The target is a MarR family transcriptional regulator from Actinomycetes.

Target sequence: MAEPPAAEQPNWLDPHQLHDWKALAGVLVALPSALESQLRRDSGLSLFSYLVMAGLSEVPDRSMPMSELVAFTQGSASRLSHTVTQLERQGWVTRAPSPDNGRVTLATLTDEGLAKLAEAAPAHVAEVRKLVVDVLGRDELSAVGAACRTLLDALLGVGGCPGQTHPDPA

Starting minibinder sequence: SNSDSEFAMVFFLLYYRDFKKAMAEGDVKRARYFYERAVYNATPEERKGVEEEYREFLERVSA

Every structure here is computed, and every effect on binding is judged from those models rather than measured.

We begin with the starting design as the baseline and try M9W. Its predicted consequence for complex formation is no real difference. In the binder's first helix, methionine lies against the target's R149 and L152, and tryptophan does the same. The larger ring finds no new partner, so we keep methionine.

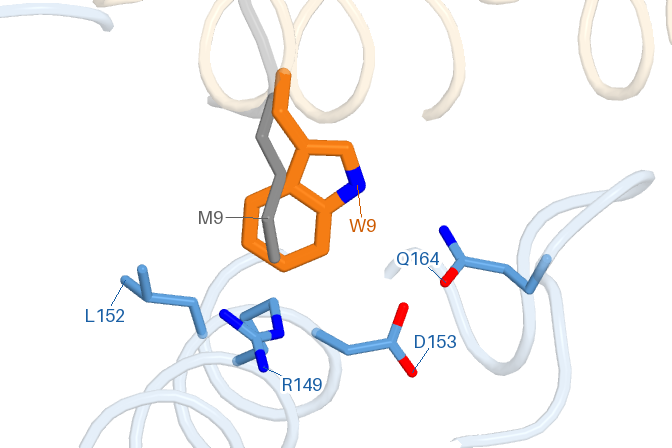
M9W beside the target's R149, L152, D153 and Q164, with the old side chain gray, the new one orange and target residues blue. These views use one predicted model apiece and draw its polar contacts as dashes; the text counts only contacts that most of the models share.

What happens to predicted binding with E6D is that it stays put. The binder's E6, early in the first helix, makes a backbone hydrogen bond to the target's E58 while holding a like charge near it. Aspartate is shorter but preserves both features, and the baseline stands.

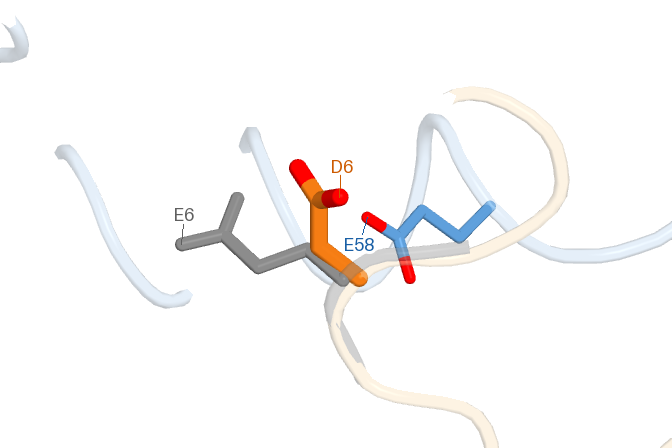
E6D beside the target's E58.

Looking at F7M, the predicted verdict is unfavorable. The phenylalanine rests on the target's L51, A54, E58 and F72. Methionine gives up L51, along with a backbone hydrogen bond to E58. A flexible chain probably fills this largely nonpolar patch less well than a ring, so F7 stays.

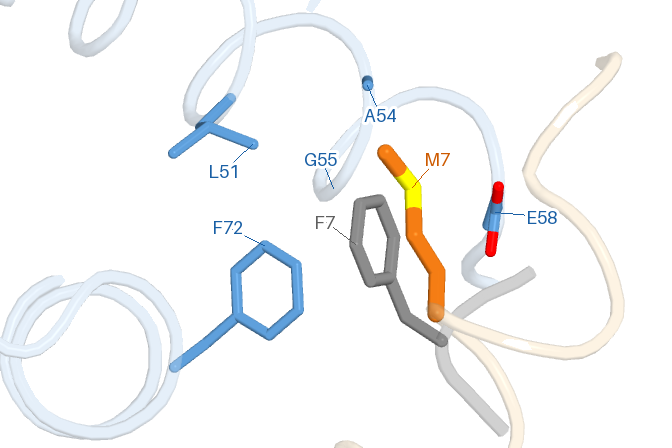
F7M among the target's L51, A54, G55, E58 and F72.

Now take Y33D, whose predicted consequence is a large loss. From the binder's second helix, tyrosine lies against the target's E68 and hydrogen-bonds to it. With aspartate, the model finds no convincing way to dock the binder. Removing the ring and facing glutamate with another negative charge is a plausible cause. We keep tyrosine.

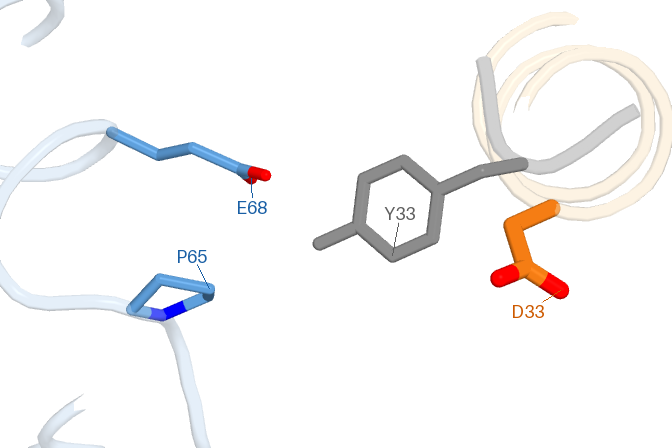
Y33D near the target's P65 and E68.

With F7L/F11L/L14F/Y33F, predicted binding goes down sharply, and we set the candidate aside. In the baseline's first helix, F11 covers the target's G55, V59, M64 and F72, while L14 meets the target's A71, F72 and L156. These edits redistribute bulk along that helix and remove the hydroxyl from the binder's Y33. No reliable complex emerges, and we cannot single out a cause.

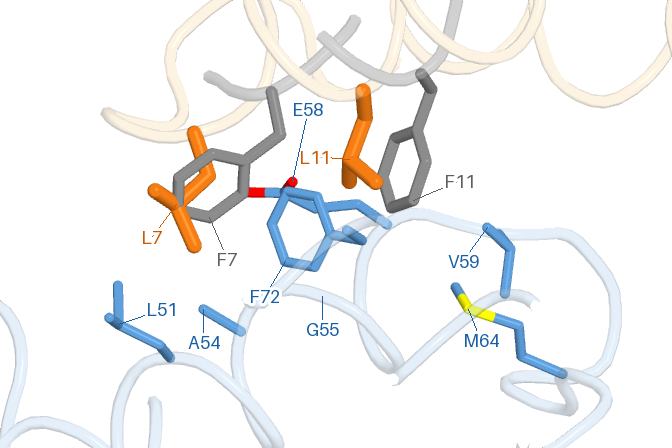
F7L/F11L with the target's L51, A54, G55, E58, V59, M64 and F72.

For V10L/F11M/R17L/Y40M, the predicted verdict is strongly unfavorable. In the baseline, V10 touches the target's F72 and L156, R17 its G159, and Y40, from the second helix, its P60. The replacements are all hydrophobic, yet the binder's placement becomes uncertain. Greasy side chains alone are apparently not enough, and we keep none of them.

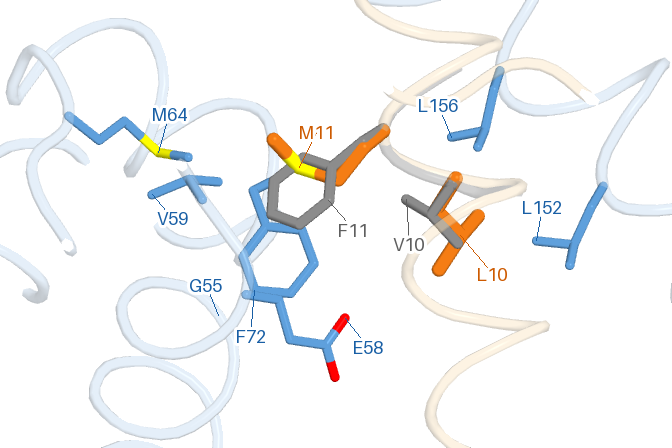
F11M/V10L, overlaid on the baseline pose, near the target's G55, V59, M64, F72 and L156.

Next is E6R/A8L/L14A/Y40L, and the computed consequence is a loss. Arginine might seem a natural partner for the target's E58, which the binder's A8 only grazes. But the candidate also cuts L14 back to a methyl group and removes the ring that meets the target's P60. Without a trustworthy pose, we cannot separate these effects. The baseline holds.

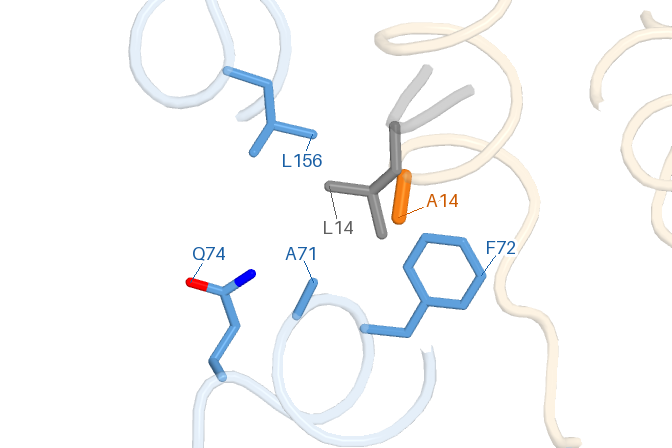
L14A with the target's A71, F72, Q74 and L156.

What happens to predicted binding with E6L/F7R/V10P/Y15L is that it falls steeply, leaving no dependable pose. Arginine brings charge to a mostly nonpolar patch, proline tends to disrupt helices, and leucine cannot make the hydrogen bond that the binder's Y15 offers the target's E68. Any of these could contribute, and the whole set is dropped.

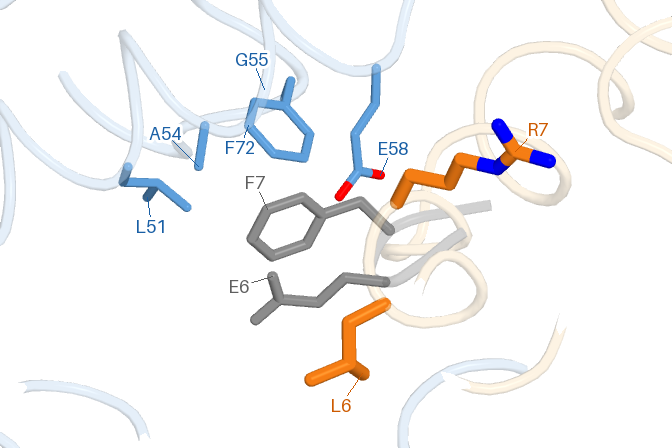
F7R/E6L, overlaid on the baseline pose, near the target's L51, A54, G55, E58 and F72.

Looking at F11W, the predicted verdict is unfavorable. Tryptophan touches the target's G55, V59, M64 and F72, just as phenylalanine does, so the contacts do not explain the result. The site may simply be ill suited to extra bulk. We stay with the baseline.

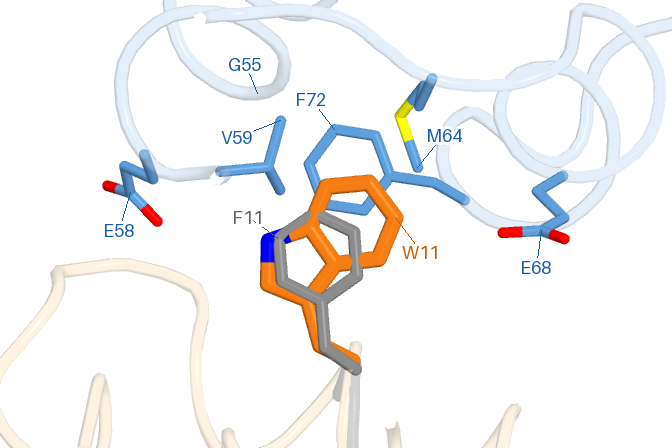
F11W among the target's G55, E58, V59, M64, E68 and F72.

For F7V/L14Y/R37Y/Y40W, the predicted consequence is a large loss. Valine shrinks the binder's contact residue at position 7, while bulky rings arrive at 14, at 40 and at 37, where arginine only brushed the target's E68. The model cannot settle on a complex, so the responsibility remains unassigned and the edits are discarded.

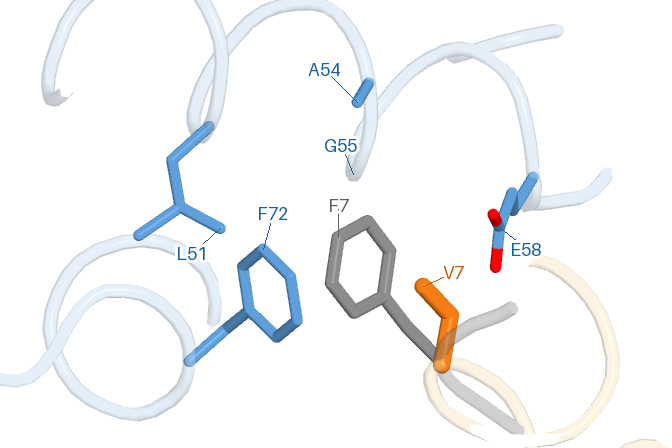
F7V, overlaid on the baseline pose, near the target's L51, A54, G55, E58 and F72.

With F7E, predicted binding goes down, and no credible pose remains. A carboxylate replaces the ring that lay on the target's L51 and F72, close to its acidic E58. Lost nonpolar packing and charge repulsion are both reasonable explanations. Phenylalanine stays.

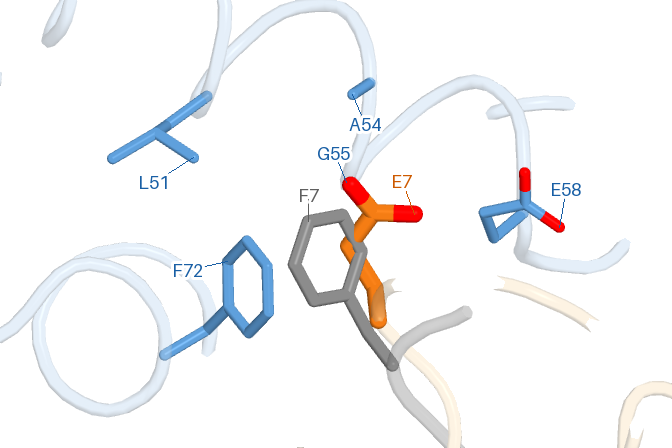
F7E with the target's L51, A54, G55, E58 and F72.

On F7Y/M9L/F11Y/Y33D, the computed verdict is unfavorable, with the docking again unresolved. The binder's F7 and F11 each acquire a hydroxyl, and M9 becomes a branched side chain. Because Y33D is damaging by itself, we learn little about its companions. The baseline is unchanged.

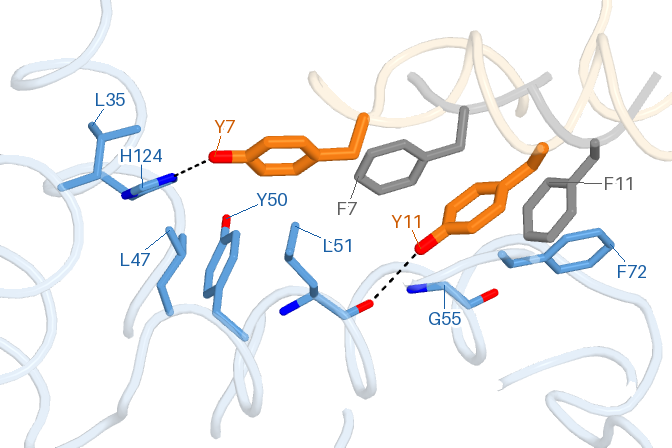
F11Y/F7Y with the target's L35, L47, Y50, L51, G55, F72 and H124.

Then comes E6Y/F11Q/L14I/K21H, and its predicted consequence is a loss. The binder's Y6 reaches the target's Y50 and H124, hydrogen-bonding to the histidine. Glutamine at 11 bonds to the backbone of the target's G55 and still touches F72, but lets go of V59 and M64. The binder's I14 keeps leucine's partners, and position 21 has no steady contact either way. Perhaps the new hydrogen bonds cannot repay the lost nonpolar packing, though no edit is isolated. We pass on this candidate.

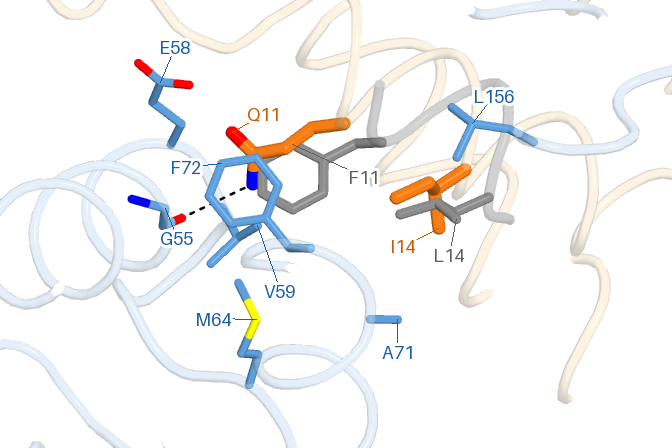
F11Q/L14I with the target's G55, E58, V59, M64, A71, F72 and L156.

What happens to predicted binding with E6L/F7Y/F11L/E46R is that it goes up. Leucine at 6 removes the like charge beside the target's E58 and meets its V125 instead. Tyrosine at 7 keeps the target's L51, trades its other partners for Y50 and H124, and hydrogen-bonds to H124. Leucine at 11 sits against the target's E58, M64 and F72, while R46, in the third helix, only skims the target's P162 and Q164. The binder's Y15 and Y40 also pick up the target's V59.

These shifts suggest that the binder has reseated itself. Notice that E6L, F7Y and F11L each appeared in a losing candidate, so an edit cannot be judged by its company. Nor can we credit any one of them here. The whole set becomes the baseline.

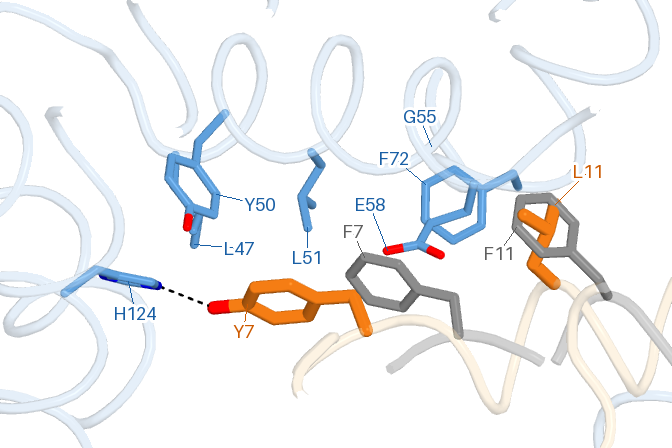
F7Y/F11L with the target's L47, Y50, L51, G55, E58, F72 and H124.

Looking at V10F, the predicted verdict is favorable. In this baseline, valine touches only the target's F72. Phenylalanine keeps that contact and extends to the target's Q74, L152 and L156, probably filling space that valine left open. Elsewhere, the binder's Y7 gains the target's F72 and its N41 hydrogen-bonds to the target's E58, although L11 and L13 each shed a contact. This edit stands alone, so it earns the credit and joins the baseline.

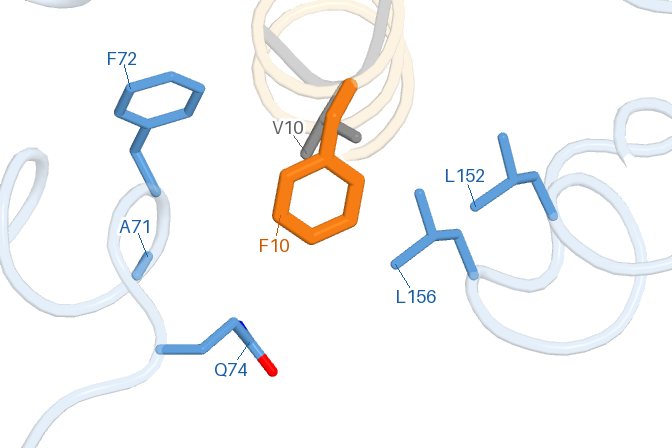
V10F among the target's A71, F72, Q74, L152 and L156.

For Y54F, the predicted consequence is no appreciable difference. This position in the binder's third helix has no steady contact with the target, with or without the hydroxyl. Some contacts shift elsewhere to little effect, and we retain tyrosine.

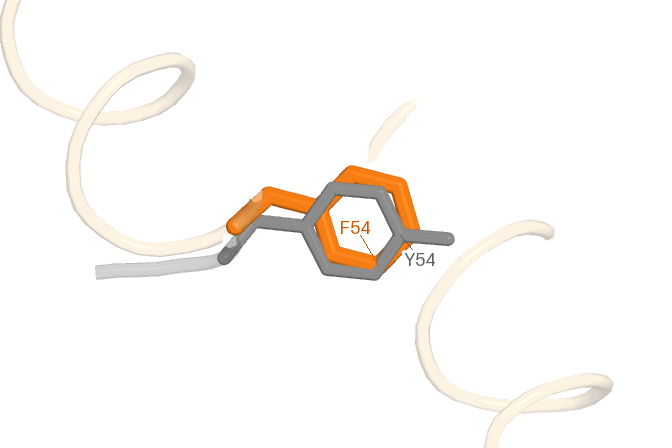
Y54F, with no target residue near enough to draw.

With Y33D on the current baseline, predicted binding goes down sharply. Again the tyrosine's packing and hydrogen bond with the target's E68 are given up, and no convincing complex forms in the model. The improvements along the first helix apparently cannot compensate, so Y33 stays.

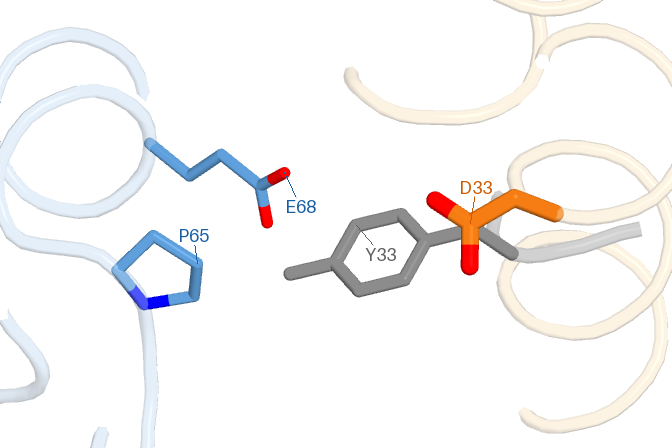
Y33D beside the target's P65 and E68.

Looking at K48R, the predicted verdict is neutral. One positive side chain replaces another in the binder's third helix, and neither engages the target steadily. We leave lysine in place.

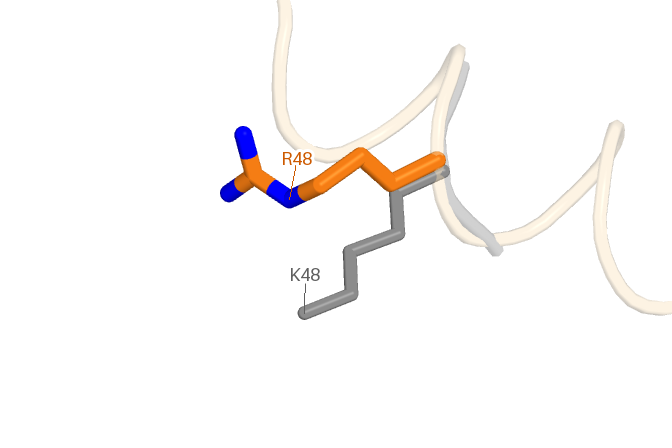
K48R, with no target residue in drawing range.

The best design overall therefore carries E6L/F7Y/V10F/F11L/E46R. It is predicted to bind far better than the start, and its interface is modelled with confidence.

Final sequence: SNSDSLYAMFLFLLYYRDFKKAMAEGDVKRARYFYERAVYNATPERRKGVEEEYREFLERVSA

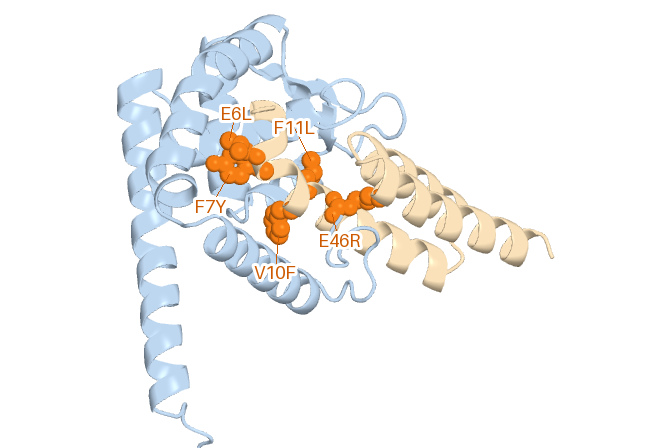
The whole final complex, with the target pale blue, the binder pale orange and the side chains that differ from the start as orange spheres.

So what does this target want? The predictions favor a hydrophobic helix face gathered around the target's F72, carried by binder positions 7, 10, 11 and 14. At 7, they favor an aromatic ring, in the best design a tyrosine that also hydrogen-bonds to the target's H124. At 10, they favor phenylalanine, which spans from the target's F72 to its L152 and L156. Leucines serve at 11 and 14, and at 6 against the target's V125, although none of these is tested alone.

Around that core, the best model has tyrosines at 15 and 33 hydrogen-bonding to the target's E68, with the stronger evidence for Y33. The binder's Y40 and N41 hold the target's stretch from E58 to P60.

The predictions argue against aspartate at 33, glutamate or methionine at 7, and tryptophan at 11. They show little to gain from tryptophan at 9, from swapping one acid for another at 6, or from conservative edits away from the interface.